# Shaping a nanobody against signal peptidase I

A methionine lies along one strand of Paenibacillus signal peptidase I, offering a binder both its greasy side chain and its backbone. Our starting nanobody lays its CDR3 loop against it.

Target sequence: MHDIAPLVAGWIDQRGRIELPSFGISMYPLIQQGNVSTFVKVSSEELRIGDVCLFITQQELMVAHRLRAIVTKDGETQYIFKGDTSYANDDPVPYKRIIGRFVRVNRNGVWLTPDHWKFRIFSWLAMHMPKWPGLMNRYIRSRWGHA

Starting nanobody: QVQLVESGGGLVQAGGSLRLSCAVSGRTSSINTMGWFRQAPGKEREFVAGIMWSSGGPYVADSAKGRFTISRDNAKNSVYLQMDSLKPEDTALYYCAATTYRSGFIIPTAEFYDYWGQGTQVTVSS

In silico complex, binder last:
């Protein structure tokens, strides 16, 4: 079987929330390698610019990225995500590809929420500082080598 | 199109160690994540550890954290589970599994793994 979407849709419908160990750098430093992130089901009416969501890209990749824009095209609402360390937006997706909203991360046994002051600062930088992805990728390379 | 063959199981005394191997063949470029699961008699299959095929991981379940280590050798198309400080409750049939579903996560649920080995028995005596 090739499509992950039906499996994940059943999963969150059944449980209301999911907890996933994440790997990758796209949401560094908010979500770091091996951190366990919690996502909860979220309605389209509750979604806000700046939320981090678990969703399935047009390329059928399940990732967690930050909501950057909500646009309407031909009467259809589309959601535009971007990783905090990514240089470009993801292709727009409809609500049905959005699985859940990030509500907390476990880092070394400690749960952190988006209200934590570090998350608020890093979220603001990721949203508003054009050079933020470049700075973060340079830092990541220097810290963990030849990525 | 992916084949998995486990080896390295056996009988060991509590406190001992075993190293499980999983030989991977077929379309290995399609693999997102490799995982180890175990199933004790009368219980559901349980996630033990996972590692992403290209980069990312490892991740070890809480029940095995600090005692088990997962690693990979992509040149040999193999994944390993080093099990140290074994306890009788670690006794189970251990399965290597692979998923080709693309994600930035290690999904610790058997439902998401589409390829499975036959399993190798690990028995830990007291």
């Amino acid at each position: 079987m090739h499509d992950i979407a039906p499996l994940v849709a059943g999963w969150i419908d059944q449980r209301g929330r999911i907890e996933l160990p994440s790997f990758g750098i796209s949401m560094y430093p908010l979500i770091q390698q091996g951190n366990v992130s919690t996502f909860v089901k979220v309605s389209s009416e509750e979604l806000r610019i700046g939320d981090v969501c678990l969703f399935i890209t047009q390329q059928e990749l399940m990732v967690a990225h930050r909501l950057r824009a909500i646009v309407t095209k031909d009467g259809e609402t589309q959601y535009i995500f971007k990783g905090d360390t990514s240089y470009a937006n993801d292709d727009p997706v409809p609500y049905k590809r959005i699985i859940g909203r990030f509500v907390r991360v476990n880092r070394n046994g400690v749960w952190l929420t988006p209200d934590h002051w570090k998350f608020r600062i890093f979220s603001w930088l990721a949203m508003h500082m054009p050079k933020w992805p470049g700075l973060m990728n340079r830092y990541i390379r220097s810290r963990w080598g030849h990525a | 199109q992916v084949q998995l063959v486990e080896s390295g199981g056996g009988l060991v005394q509590a406190g001992g160690s075993l190293r499980l191997s999983c030989a991977v063949s077929g379309r290995t470029s399609s693999i997102n994540t490799m995982g180890w699961f175990r199933q004790a008699p009368g219980k559901e299959r349980e996630f033990v550890a996972g590692i992403m095929w290209s980069s990312g991981g490892p991740y070890v379940a809480d029940s095995a954290k600090g005692r088990f280590t997962i690693s990979r050798d992509n040149a040999k198309n193999s994944v390993y589970l080093q099990m140290d400080s074994l306890k009788p409750e670690d006794t189970a049939l251990y399965y290597c599994a692979a998923t080709t579903y693309r994600s930035g996560f290690i999904i610790p649920t058997a439902e998401f793994y589409d390829y499975w080995g036959q399993g190798t028995q690990v028995t830990v005596s007291s």

Every structure here is modelled, and every verdict on binding is a prediction drawn from the modelled interface rather than a measurement. Numbering runs sequentially along each chain, without an antibody scheme.

CDR3 runs between that methionine, the target's Met62, and the stretch from Leu20 to Phe23, and also reaches the helix bearing Ile4 and Trp11. CDR2 sits over the target's Phe23. Each mutant makes one swap in the current lead, initially the starting design, and is compared with it.

1. Y59R makes the modelled interaction much weaker. In CDR2, Tyr59 rests on the target's Pro21, Phe23 and Val36, while the arginine mutant finds no reliable pose. A flexible, charged side chain is probably a poor substitute for a ring on this nonpolar patch.

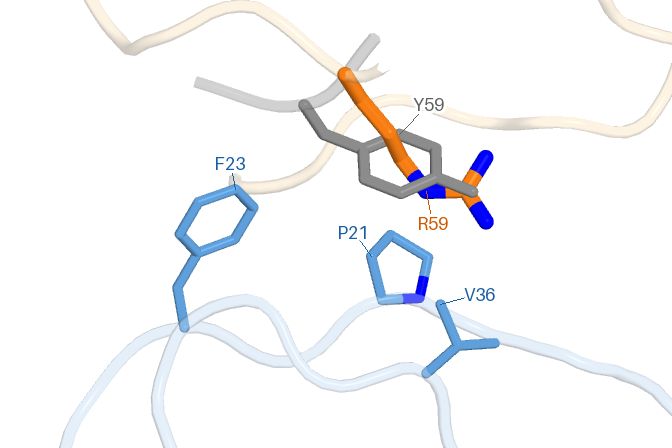
Y59R beside the target's Pro21, Phe23 and Val36, with the old side chain gray, the new one orange and target residues blue. Each close-up shows one of several predicted models, with close polar atoms joined by dashes; some don't hold up in repeat predictions, and the text doesn't count them.

2. With F105I, computed binding drops sharply. CDR3's Phe105 nestles among the target's Leu20, Pro21, Ser22, Phe39, Leu54, Met62 and Val63. The mutant cannot be placed with confidence, which suggests that this pocket needs more reach or a flatter shape than isoleucine offers.

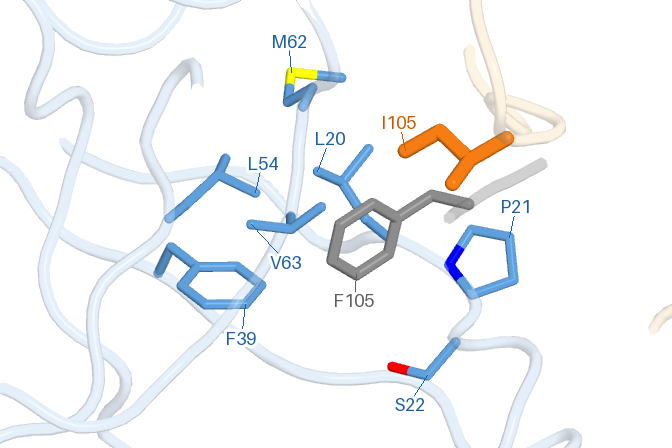
F105I among the target's Leu20, Phe39, Leu54 and Met62.

3. G104E sends computed binding up and becomes the current lead. Gly104 hydrogen-bonds, backbone to backbone, with the target's Phe23 and Met62. Glutamate keeps those bonds and adds packing against Val63, which may outweigh the binder's Ile107 losing touch with Trp11.

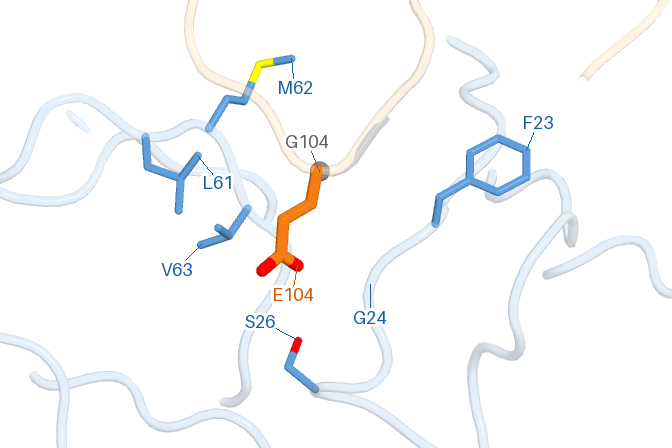
G104E with the target's Phe23, Ser26, Met62 and Val63.

4. The modelled interaction gets weaker with Y101Q. Tyr101 covers the target's His2, Ile4 and Leu7; glutamine keeps only Ile4 and bonds to the Glu60 backbone. The binder's Glu104 gains a bond to Ser26, but Ser103 and Phe105 slip off Met62. The new polar contacts apparently cannot repay the lost packing.

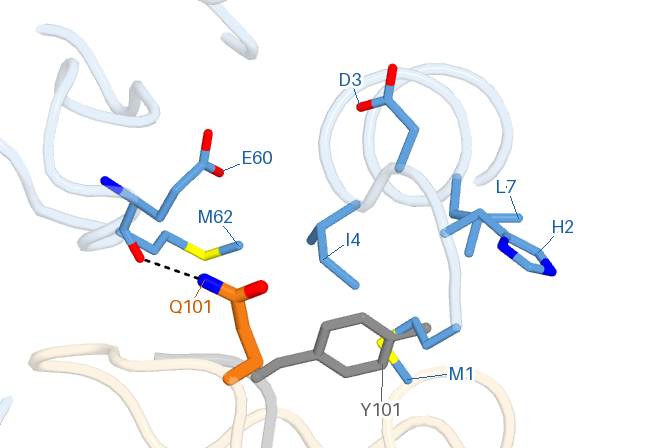
Y101Q near the target's His2, Ile4, Leu7 and Glu60.

5. F105N brings computed binding far down. The phenylalanine's contacts with the target's Leu20, Phe39, Leu54 and their neighbours give way to an uncertain pose. A small polar amide would likely underfill the pocket and shed water for little return.

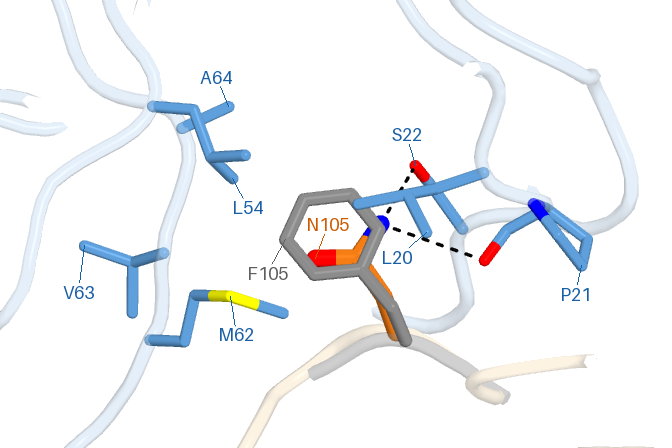
F105N among the target's Leu20, Leu54, Met62 and Val63.

6. R102Q leaves the modelled interaction about the same. Like arginine, glutamine leans on the target's Leu61 and pairs its backbone with Met62, so the positive charge seems dispensable. The binder's Ile107 loses its Met62 contact at no evident cost.

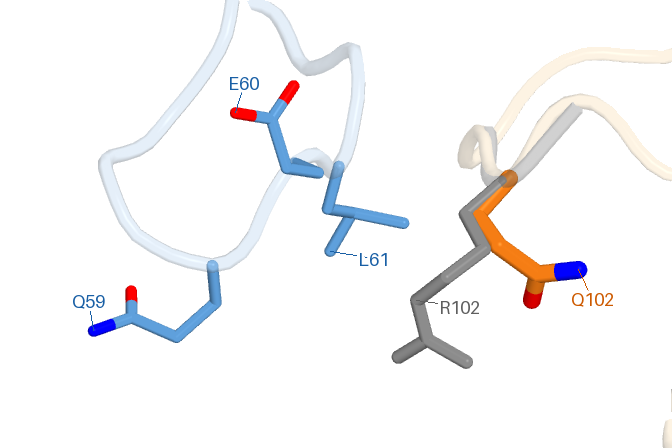
R102Q alongside the target's Gln59, Glu60 and Leu61.

7. Computed binding goes down with G56V. Glycine and valine alike only graze the target's Phe23, but the binder's Met52 now loses its hold on that ring. A branched side chain may disturb the shape of CDR2.

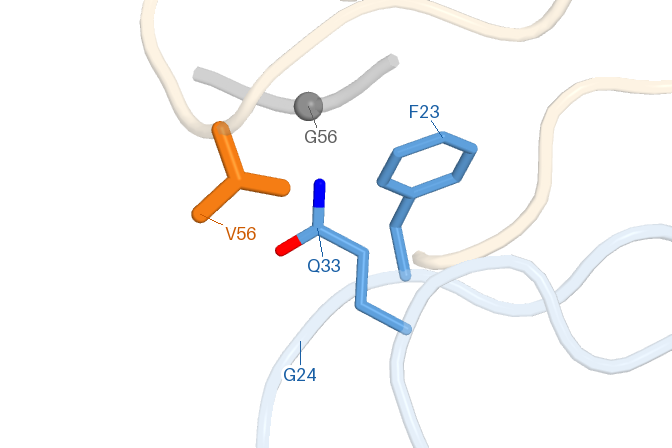
G56V near the target's Phe23, Gly24 and Gln33.

8. Next door, G57P weakens the modelled interaction greatly. This position hardly meets the target's Phe23 before or after, yet the binder's Tyr59 and Ile106 both come off that ring, and Phe105 leaves Met62. Glu104 gains a bond to Ser26, but proline's rigid backbone probably distorts the loop too much for that to help.

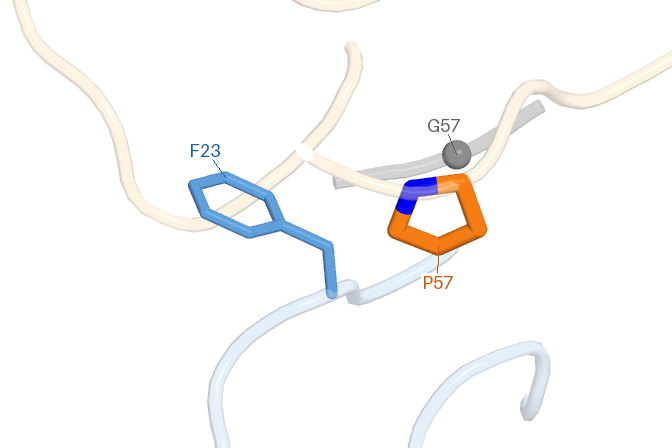
G57P next to the target's Phe23.

9. T109Y makes the modelled interaction stronger, and the current lead now carries both G104E and T109Y. Threonine touches only the target's Trp11. Tyrosine keeps that contact, extends to Ile18 and hydrogen-bonds to the Glu19 backbone, a plausible fit for a large ring with a polar tip. Elsewhere, the binder's Tyr101 gains Asp3 and Ile107 loses Met62.

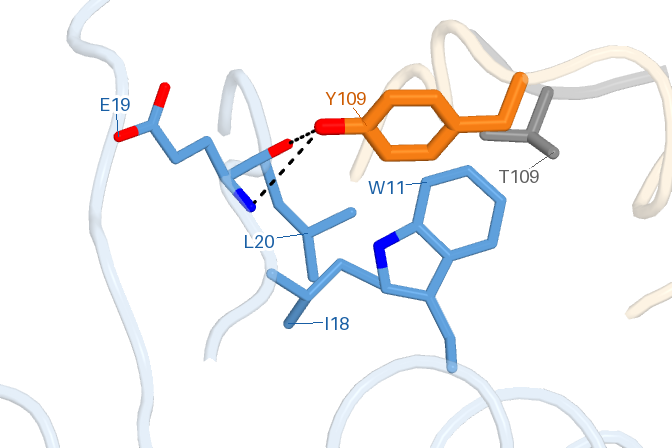
T109Y with the target's Trp11, Ile18 and Glu19.

10. Computed binding holds steady with R102K. In the current lead, Arg102 hydrogen-bonds to the backbone of the target's Gln59. Lysine gives that up while keeping the Leu61 packing and Met62 backbone pairing, so the Gln59 bond appears to add little.

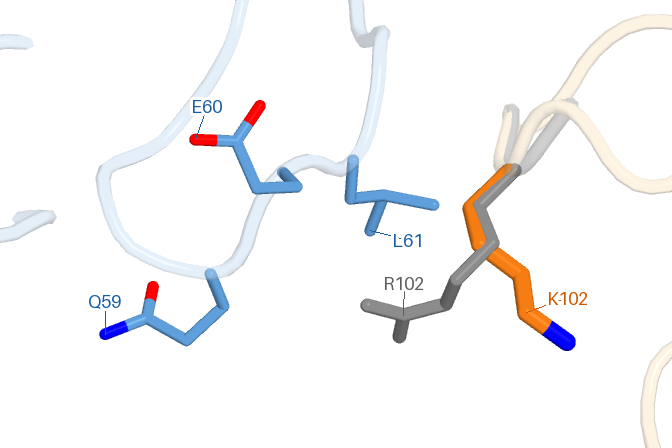
R102K beside the target's Gln59, Glu60 and Leu61.

11. Y101F makes no real difference to computed binding. Without the hydroxyl, the ring keeps the target's Ile4 and trades His2, Asp3 and Leu7 for Val8, Ile56 and Met62. The binder's Ile107 regains Met62 while Phe112 loses Ile4. One set of largely nonpolar contacts seems as good as another.

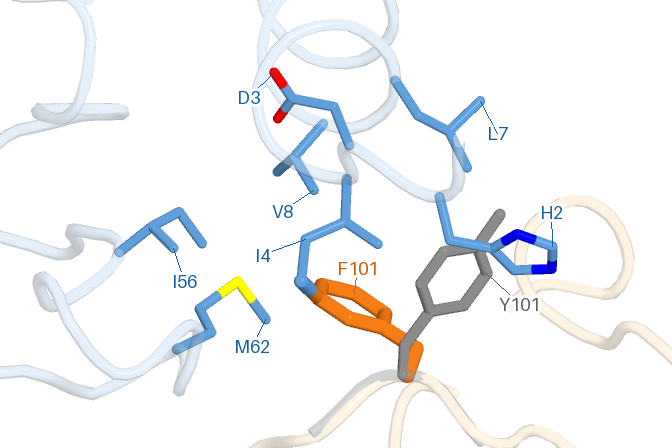
Y101F near the target's Ile4, Leu7, Val8, Ile56 and Met62.

12. With E104D, the modelled interaction is essentially unchanged. The shorter aspartate lacks the hydrogen bond that Glu104 makes to the target's Ser26 in the current lead, but keeps both backbone bonds and the Val63 packing. That packing, which glycine lacks, is the likelier source of the earlier gain.

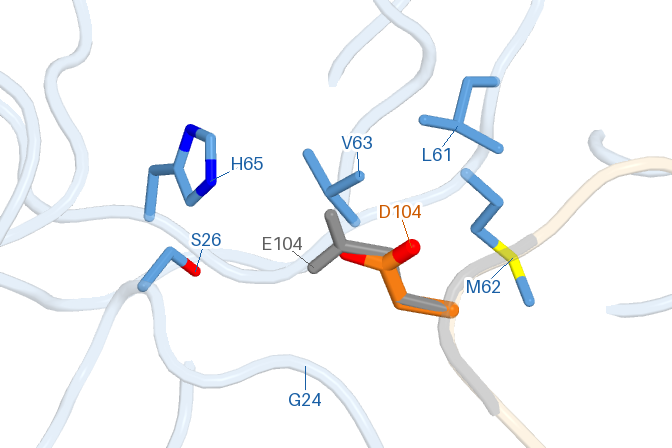
E104D with the target's Ser26, Met62 and Val63.

13. F105Y lowers computed binding. The ring still meets the target's Leu20, Pro21, Ser22 and Phe39, but exchanges Leu54, Met62 and Val63 for Ala64. New contacts from the binder's Glu104 to Leu61 and Ile107 to Met62 do not compensate. The pocket seems to have no comfortable place for a hydroxyl.

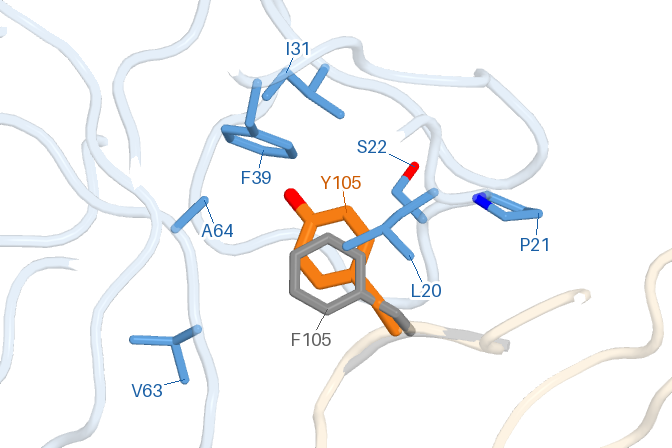
F105Y among the target's Leu20, Phe39, Val63 and Ala64.

14. The modelled interaction becomes far weaker with P108R. Pro108 sits against the target's Pro21, and the mutant has no trustworthy pose from which to read contacts. Proline may brace CDR3 here, or arginine may simply be too large and charged.

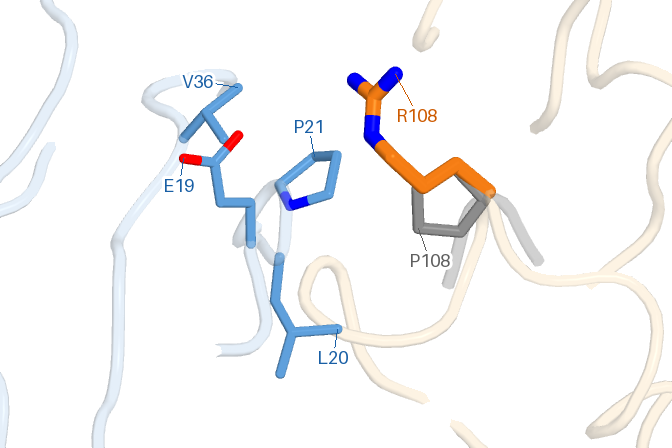
P108R laid onto the earlier design's pose, near the target's Glu19, Leu20, Pro21 and Val36.

15. R102H keeps computed binding roughly level. Histidine loses both the bond to the target's Gln59 and the packing on Leu61, retaining just the backbone pairing with Met62. Every residue tried here shares that pairing, so the main chain probably does the work.

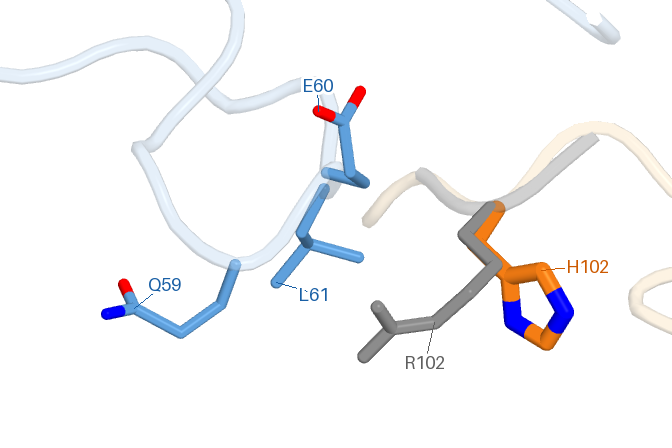
R102H next to the target's Gln59, Glu60 and Leu61.

16. After S103T, the modelled interaction is much as before. Threonine rests on the target's Met62 as serine does and adds a hydrogen bond to its backbone. The contacts do not explain why this brings no gain.

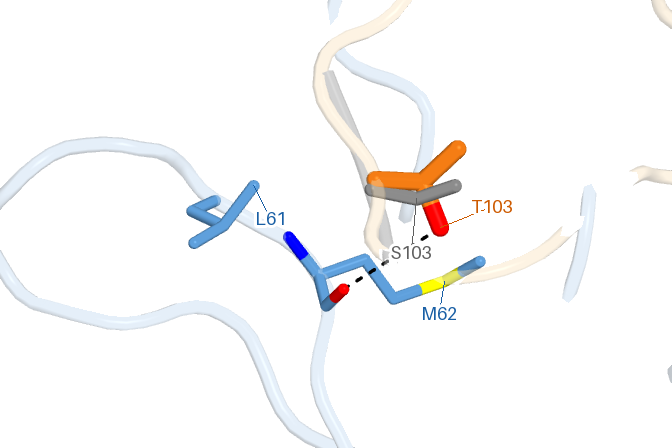
S103T against the target's Leu61 and Met62.

17. Y109N takes computed binding down. Asparagine keeps the target's Trp11 but loses tyrosine's contacts with Ile18 and the Glu19 backbone, even as the binder's Phe112 picks up Ile18. Like threonine, it appears too short to span the site.

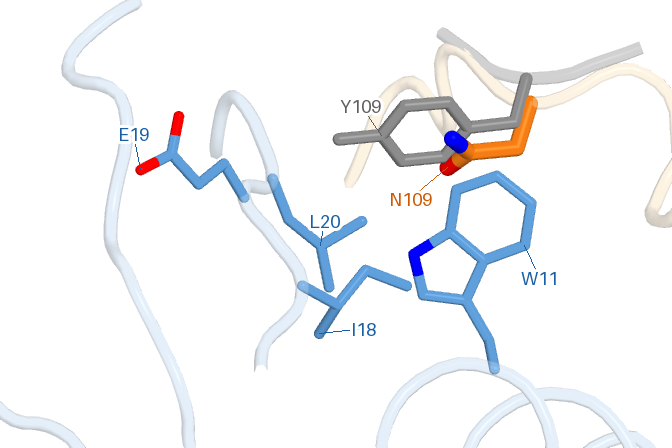
Y109N with the target's Trp11, Ile18 and Glu19.

18. Y101W neither raises nor lowers computed binding appreciably. Tryptophan keeps the target's Ile4 and Leu7 and trades His2 and Asp3 for Met1. The binder's Thr100 loses its bond to His2, and Ile107 regains Met62. This end of the helix seems to accept aromatic rings of varied size.

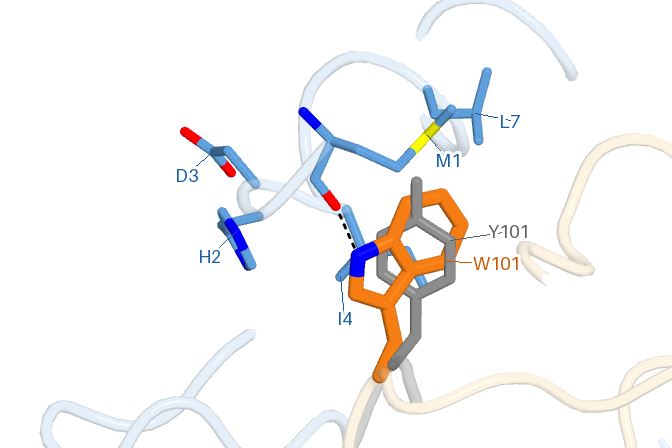
Y101W near the target's Met1, His2, Ile4 and Leu7.

The best design overall is mutant 9, carrying G104E and T109Y. Its modelled interaction is much stronger than the starting design's, and its interface is predicted with confidence.

Final nanobody: QVQLVESGGGLVQAGGSLRLSCAVSGRTSSINTMGWFRQAPGKEREFVAGIMWSSGGPYVADSAKGRFTISRDNAKNSVYLQMDSLKPEDTALYYCAATTYRSEFIIPYAEFYDYWGQGTQVTVSS

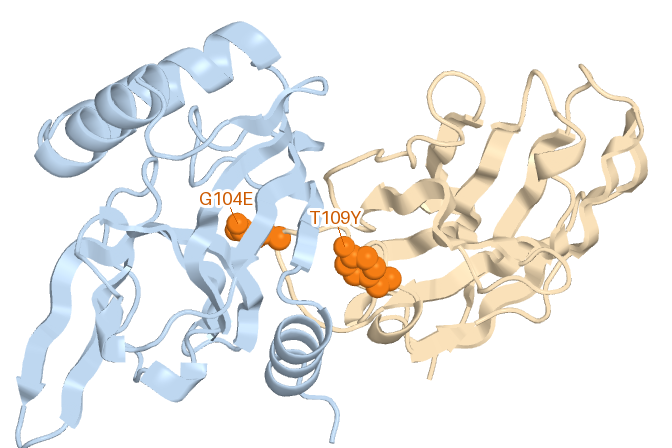
The whole final complex, with the target pale blue, the binder pale orange and the side chains that differ from the start as orange spheres.

What does this target want? The predictions favor a CDR3 whose backbone pairs with the target's Pro21, Phe23 and Met62, with phenylalanine at binder position 105 filling the pocket lined by Leu20, Phe39 and Leu54. They favor glutamate or aspartate at 104, packing on Val63, and tyrosine at 109, reaching from Trp11 to Ile18 and Glu19. Position 101 does best with an aromatic ring against Ile4, on the helix that the binder's Phe112 also covers. Position 102 tolerates varied polar side chains, and 103 takes serine or threonine.

The predictions also favor keeping the binder's Tyr59 and Pro108 against the target's Pro21, and the glycines at 56 and 57 that appear to let CDR2 settle over Phe23. They argue against arginine at 59 or 108, a smaller or more polar residue at 105, a short side chain at 109, and trading nonpolar packing for an extra hydrogen bond.